The binder covers a patch of a head-tail adaptor protein where the N-terminal segment, with its short helix, lies beside several strands. The surface has a hydrophobic centre and a rim of mostly basic side chains.

Target sequence: MSLIGEMRNRIALQTLSSSTDAGGGKTTSYSTQTTVWAKVVNNSGSESVFGDQLRATNNFTFTIRYLSTLTTAYRISYDSKTFNITGIVDLDEGKRKFQVITATEGVAT

Starting minibinder, 64 residues: GPPTPRENARRLRRYVRLLVRAYAEGEEDDDDLEYEILDLLGRMDEPTQRVAMAYVQRLAALAQ

Predicted structure:
């Protein structure tokens, strides 16, 4: 199966921004910087009935084309869920063509 | 000047054809071609990008 044939999902890459609310307090929120095609894999290990709880709290892998601006400070929005990025690795020998993002689900901000 | 949308569409079709031929001949996935396809898609507006990606996905599936 080709990599591009597996990249069936759109994901939003988001960065933190801040604003001042009407009460003078500062709020922070994530805003979408770009939306990209991705291969999405749940890497929580074995799949089972009991694995549903692990998938709700466990690691996902997102494979996208290389983006030089991507950092672990970004957040991912996908399938009405949010993910904190825990790692970014070049897929193939640091050739800067595709990146594999590891991320954990369960942080809402 | 910078490539026009028509030029990008022609390049996309050429890259997809080369990728499909490589699969038909049993070659490994070519990360260069897949990267170039995704780069061209990223230059398109969202509705066009979705149509183009559906085309790419369909051709990739037929070659498998």
């Amino acid at each position: 199966m080709s990599l591009i044939g597996e990249m069936r999902n759109r994901i939003a890459l988001q960065t933190l921004s801040s604003s001042t609310d009407a009460g003078g307090g500062k709020t922070t929120s994530y805003s979408t910087q770009t939306t990209v095609w991705a291969k999405v894999v749940n890497n929580s290990g074995s799949e089972s009935v009991f694995g549903d709880q692990l998938r709700a709290t466990n690691n996902f892998t997102f494979t996208i084309r290389y983006l030089s601006t991507l950092t672990t400070a970004y957040r991912i929005s996908y399938d009405s869920k949010t993910f904190n990025i825990t790692g970014i690795v070049d897929l193939d020998e640091g050739k800067r063509k595709f990146q594999v993002i590891t991320a954990t689900e369960g942080v809402a901000t | 000047g910078p490539p026009t949308p028509r030029e990008n569409a022609r390049r996309l079709r050429r890259y997809v054809r080369l990728l499909v031929r490589a699969y038909a001949e049993g070659e490994e996935d070519d990360d260069d071609l897949e990267y170039e396809i995704l780069d061209l898609l990223g230059r398109m507006d969202e509705p066009t990008q979705r149509v183009a990606m559906a085309y790419v996905q369909r051709l990739a599936a037929l070659a498998q």

The binder's second and third helices meet the target's Ile4, Met7, Trp37 and Phe98, while acidic side chains reach target Arg10, Arg65 and Lys97. All structures and effects on binding here are computational calls, not measurements. Each mutant is built on the incumbent, the best design so far, and compared with it.

Binding-wise, the D31Q+I37W mutant is predicted to be impaired. In the binder's second helix, Asp31 touches target Phe98 near the like-charged Asp92, and Ile37 rests against target Ile4. The mutant cannot be placed reliably. A tryptophan may crowd Ile4, but the two mutations are not separated, and neither is kept.

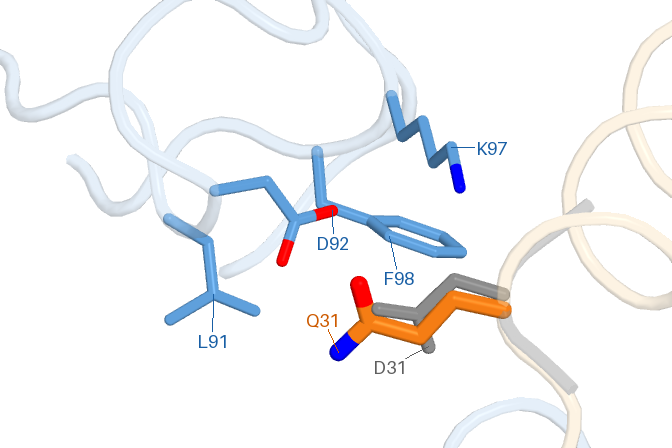
D31Q near target Asp92, Lys97 and Phe98, with the old side chain gray, the new one orange and target residues blue. Throughout, dashed lines are the polar contacts of just the one model drawn; some don't hold up in repeat predictions, and the text doesn't count them.

If Y35T is engineered into the binder, the target is expected to find it a tighter partner. Tyr35, in the second helix, lies against target Arg65 and Lys97. Threonine keeps both contacts and adds Phe98, while binder Asp31 now touches Lys97. The smaller side chain probably lets the helix settle more comfortably. This mutant becomes the incumbent.

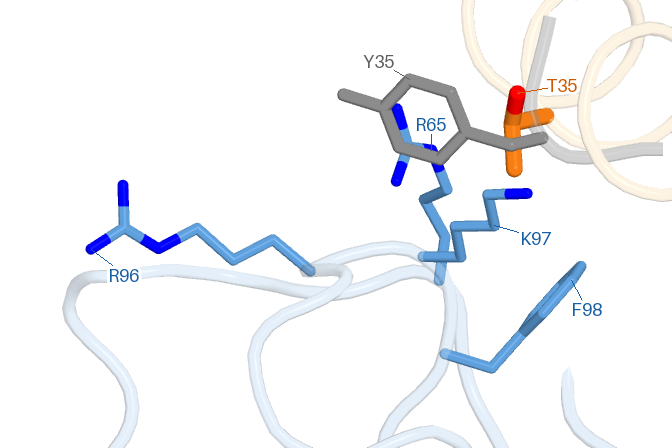
Y35T with target Arg65, Lys97 and Phe98.

Computed against the incumbent, E34Y is strongly negative for binding. Binder Glu34 hydrogen-bonds to the backbone of target Leu3 and Ile4. A carboxylate is well suited to the exposed amides at the start of a helix, and tyrosine probably cannot stand in for it. No dependable binding mode emerges, and Glu34 stays.

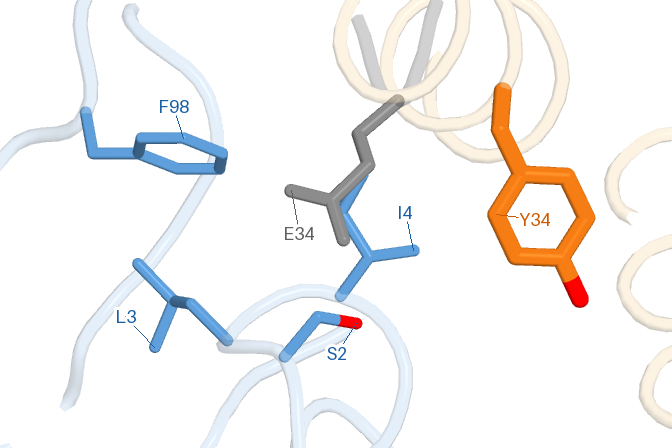
E34Y with target Ser2, Leu3, Ile4 and Phe98.

The binder is altered by Q49R, and its modelled grip is greatly loosened. Gln49, in the third helix, hydrogen-bonds to target Arg10 and Trp37. Arginine would bring positive charge up to Arg10 and remove a hydrogen-bond acceptor, which may be why the mutant's placement is uncertain. Gln49 is retained.

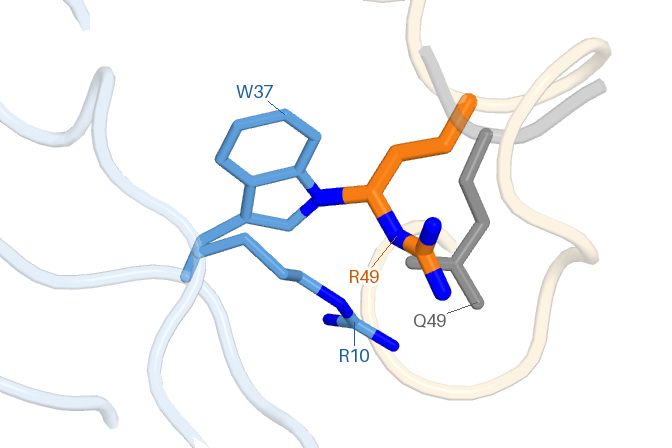
Q49R with target Arg10 and Trp37.

Introducing Q57Y+Q64E decreases predicted affinity. Binder Gln57 hydrogen-bonds to the backbone of target Ile4 and Met7; tyrosine keeps only the Met7 bond and leans on Arg8. At the binder's tail, Glu64 gives up the contact with target Met1. The whole binder shifts, gaining salt bridges from Asp31 but losing the one from Asp32 to target Lys97. Either mutation could be responsible, and both are dropped.

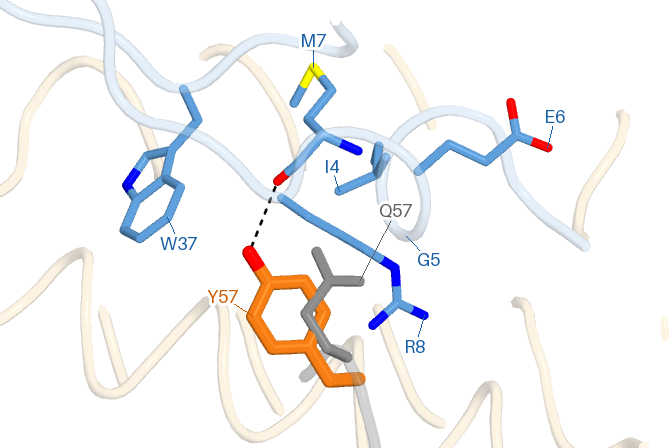
Q57Y with target Ile4, Gly5, Met7 and Arg8.

Once D31E+A60K is in the sequence, computed affinity is much higher. Binder Glu31 remains against target Lys97 and near Asp92. In the third helix, Ala60 only grazes target Ser2 and Gly5, whereas lysine reaches far enough to hydrogen-bond to the Gly5 backbone. Binder Gln57 also moves its backbone bonding to Gly5, and Leu41 meets target Trp37. Longer reach may help at either site, so the credit goes to the pair, which joins the incumbent.

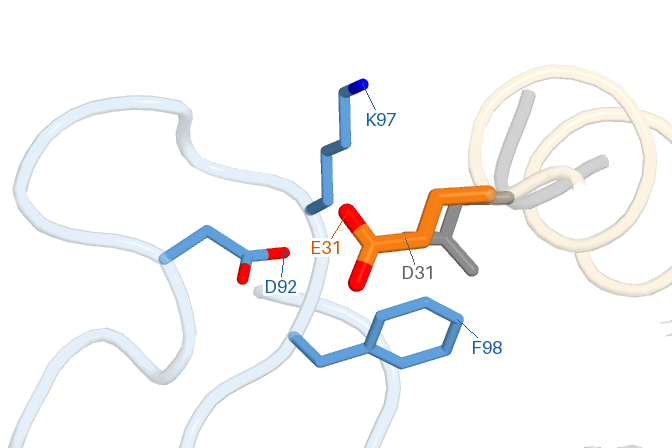
D31E with target Asp92, Lys97 and Phe98.

In predicted binding, the G42E+A54R mutant is severely impaired. Neither binder position has a lasting contact with the target beforehand. Afterwards, Glu42 just brushes target Val36 and Trp37, and Arg54 still has no partner. The contacts do not explain so large a loss, and the pair is discarded.

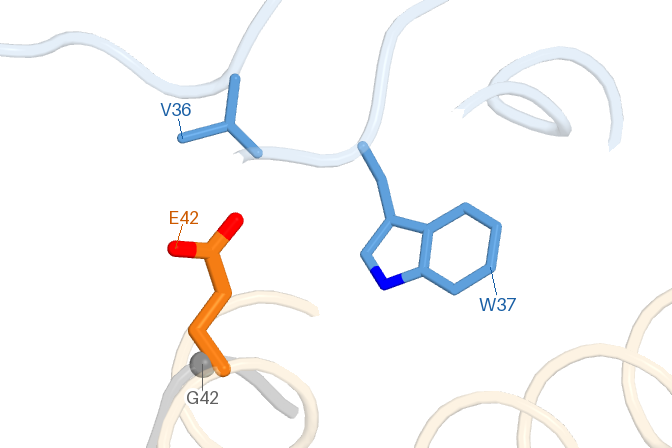
G42E with target Val36 and Trp37.

With E28N engineered in, the target is expected to find the binder a looser partner. Glu28, in the loop before the binder's second helix, touches target Ser2, and asparagine does not. The shorter, neutral side chain may be less able to hold the target's N-terminus. The incumbent keeps Glu28.

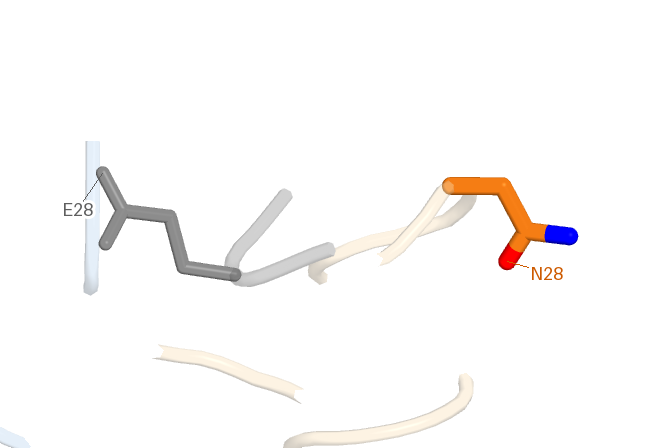
E28N, with the old binder laid onto the new pose and no target residue close enough to draw.

For I37M+R50Y versus the incumbent, the computed outcome is strongly negative. Binder Met37 leaves target Ile4 for Met1. Tyr50, in the third helix, removes a like-charge pairing with target Arg10 and lies against both Arg10 and Trp37, which looks attractive. However, binder Asp32 loses its salt bridge to Lys97, and Thr35 loses Arg65 and Phe98. Local gains seem to be outweighed by an unsettled second helix, and neither mutation is carried forward.

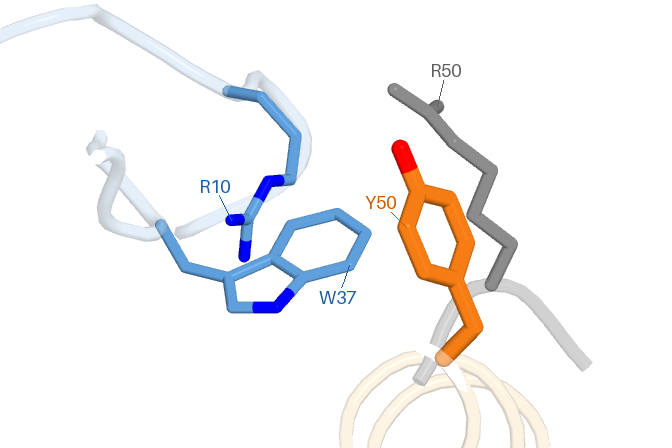
R50Y with target Arg10 and Trp37.

The binder receives Q49Y, and its predicted grip weakens sharply, with no trustworthy placement on the target. Tyrosine, like arginine before it, replaces the amide that bonds to target Arg10 and Trp37. Since a neutral ring also fares badly, charge cannot be the whole story: this site probably needs glutamine's size and hydrogen-bond geometry. Gln49 stays.

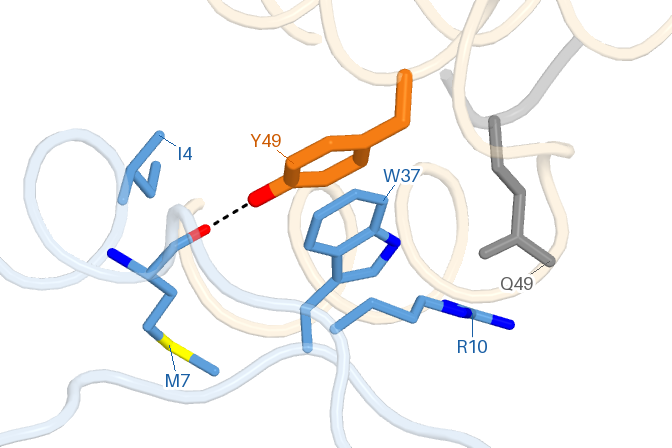
Q49Y with target Ile4, Met7, Arg10 and Trp37.

Introducing Y15H+A22M+D29G increases modelled affinity. Positions 15 and 22, in the binder's first helix, do not engage the target before or after. In the loop, Gly29 gives up the hydrogen bond and contact that Asp29 makes with target Met1. Neighbouring Glu28 now touches Met1 and forms a backbone-to-backbone hydrogen bond with Ser2, and binder Gln57 regains the Ile4 backbone. Glycine may let the loop rearrange, though no mutant isolates it. All three enter the incumbent.

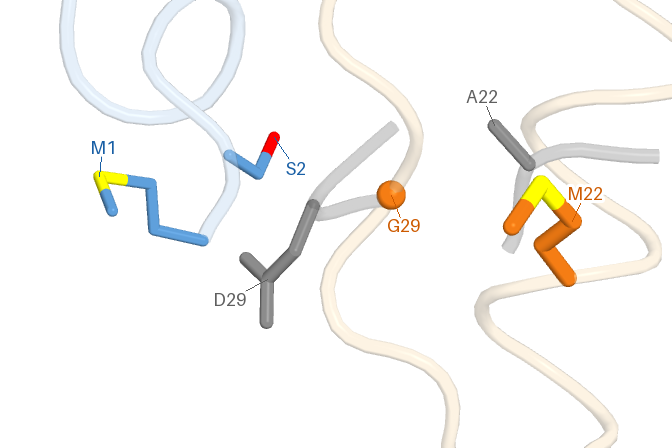
D29G and A22M with target Met1 and Ser2.

Once D32S is in place, affinity is predicted to be much lower. Binder Asp32, in the second helix, forms a salt bridge with target Lys97, which the short, uncharged serine hardly reaches. That ion pair appears to be an important anchor, and Asp32 is kept.

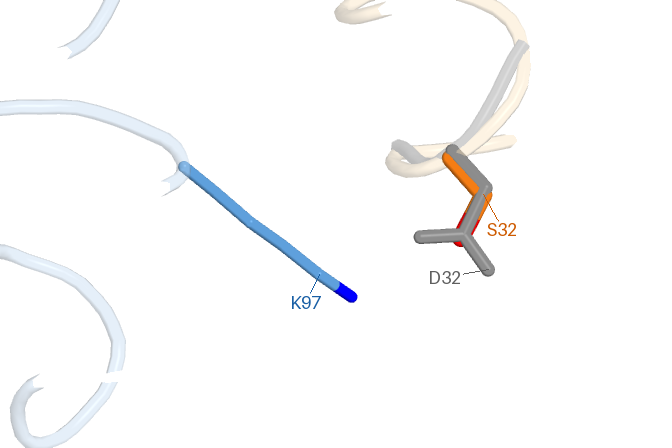
D32S with target Lys97.

Binding-wise, the L59F mutant is computed to be about unchanged. Neither leucine nor phenylalanine at this position in the binder's third helix engages the target, so the ring has little to offer. The incumbent stands.

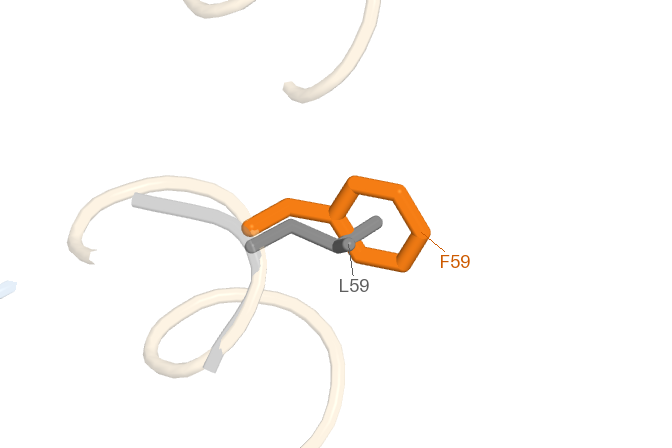
L59F, with no target residue close enough to draw.

If E31Q is engineered in, the target is expected to find the binder much the same partner. In the incumbent, Glu31 now forms a salt bridge with target Lys97 and touches Phe98, but still sits near Asp92. Glutamine keeps only the Phe98 contact, so lost attraction and relieved repulsion may cancel. This also hints that I37W was the burden in D31Q+I37W, although the background differs. Glu31 remains.

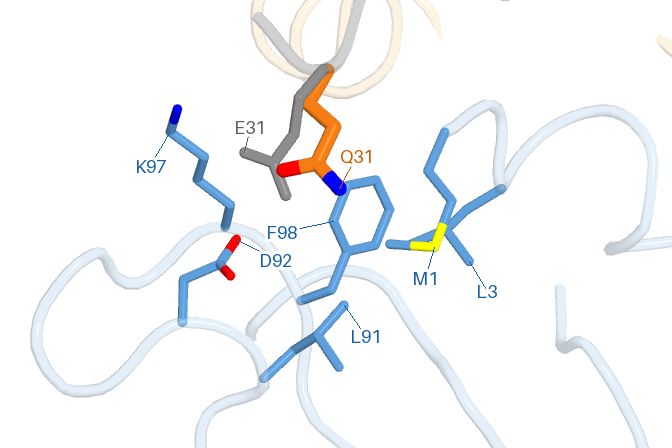
E31Q with target Asp92, Lys97 and Phe98.

Computed against the incumbent, Q57F is heavily negative for binding. Phenylalanine touches target Gly5, Met7, Arg8 and Trp37, but cannot make glutamine's hydrogen bonds to the Ile4 and Met7 backbone. Binder Met53 also loses Met7, and Lys60 loses Ser2. Together with the tyrosine mutant, this suggests that aromatic contact is a poor trade for satisfying the target's backbone. Gln57 is retained.

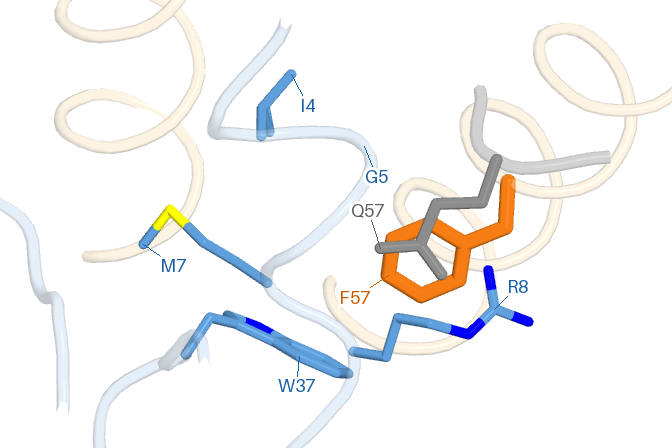
Q57F with target Ile4, Gly5, Met7, Arg8 and Trp37.

The binder is altered by Y23W+T35I+L38G, and its modelled grip is greatly loosened, leaving its position in doubt. Tyr23 hydrogen-bonds to target Ser2, Thr35 meets Arg65, Lys97 and Phe98, and Leu38 nestles among Ile4, Met7, Arg65 and Phe98. Glycine would empty that hydrophobic centre and weaken the helix, making it a likely but unproven cause. All three are rejected.

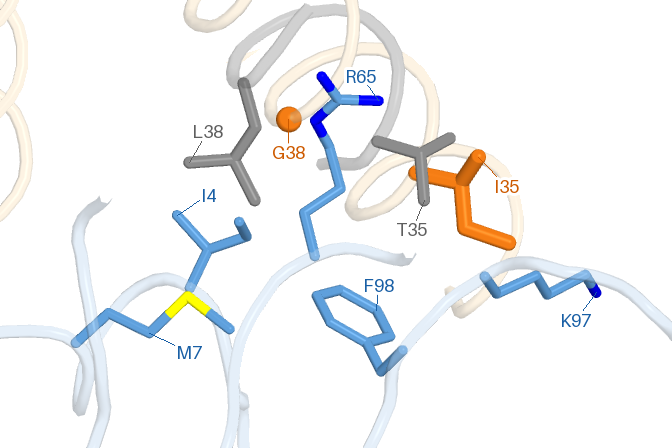
L38G and T35I with target Ile4, Met7, Arg65, Lys97 and Phe98.

Introducing T35P+E46K+R50E sharply decreases predicted affinity, and no reliable complex results. Proline could distort the binder's second helix where it meets target Arg65, Lys97 and Phe98. Lys46 would turn a salt bridge with target Arg10 into repulsion, even if Glu50 might suit that arginine better than Arg50 does. The effects cannot be untangled, and the incumbent is unchanged.

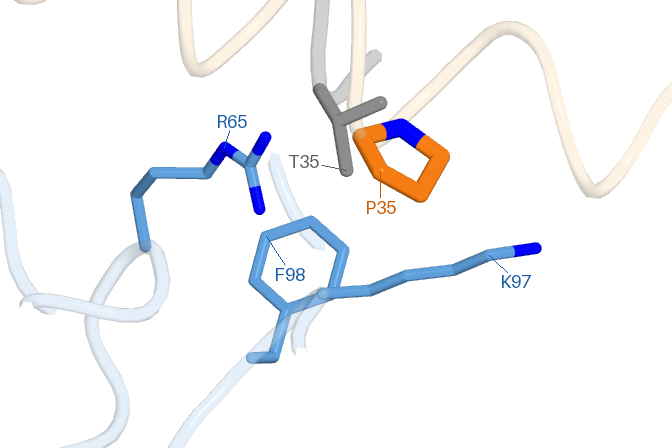
T35P with target Arg65, Lys97 and Phe98, the mutant laid onto the earlier design's pose.

Once D39W is in the sequence, expected affinity is far lower. Binder Asp39, in the second helix, forms a salt bridge with target Arg65. Tryptophan removes the charge and adds bulk, either of which could explain why the mutant has no convincing placement. Asp39 stays.

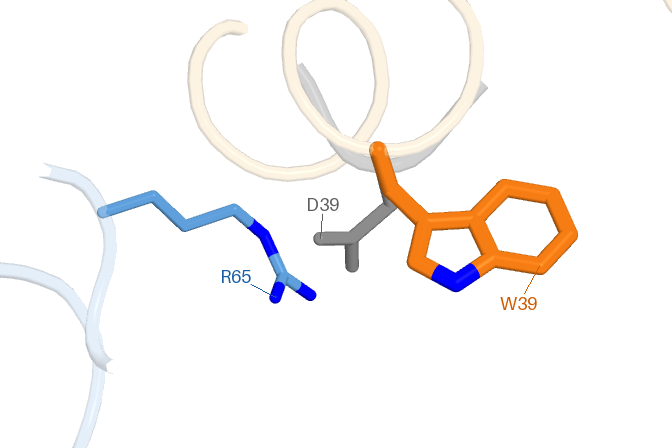
D39W with target Arg65.

The best design overall carries Y15H+A22M+D29G+D31E+Y35T+A60K. It has a confidently modelled interface and is predicted to bind far better than the starting binder.

Final sequence: GPPTPRENARRLRRHVRLLVRMYAEGEEGDEDLETEILDLLGRMDEPTQRVAMAYVQRLKALAQ

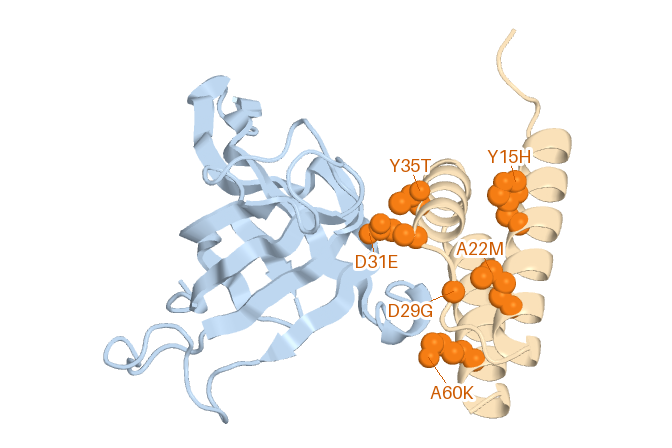
The final complex, with the target pale blue, the binder pale orange and side chains that differ from the start as orange spheres.

The predictions favor a binder that covers target Ile4, Met7, Trp37 and Phe98 with moderately sized hydrophobic side chains, here Ile37, Leu38 and Met53, and has a compact threonine at position 35. Around that centre they favor acids facing the basic rim: Asp32 for target Lys97, Asp39 for Arg65 and, on less direct evidence, Glu46 for Arg10. Position 31 accepts either glutamate or glutamine.

They also favor well-fitted polar groups: binder Glu34 and Gln57 against the target's N-terminal backbone, Gln49 at Arg10 and Trp37, and Glu28 and Tyr23 beside Ser2. Lys60 and Gly29 belong to favored combinations, though their individual worth is unknown. What the predictions disfavor is removing the acids at binder positions 32 and 39, putting arginine at 49, or exchanging the hydrogen-bonding side chains at 34, 49 and 57 for aromatic rings, even when a ring touches more of the target.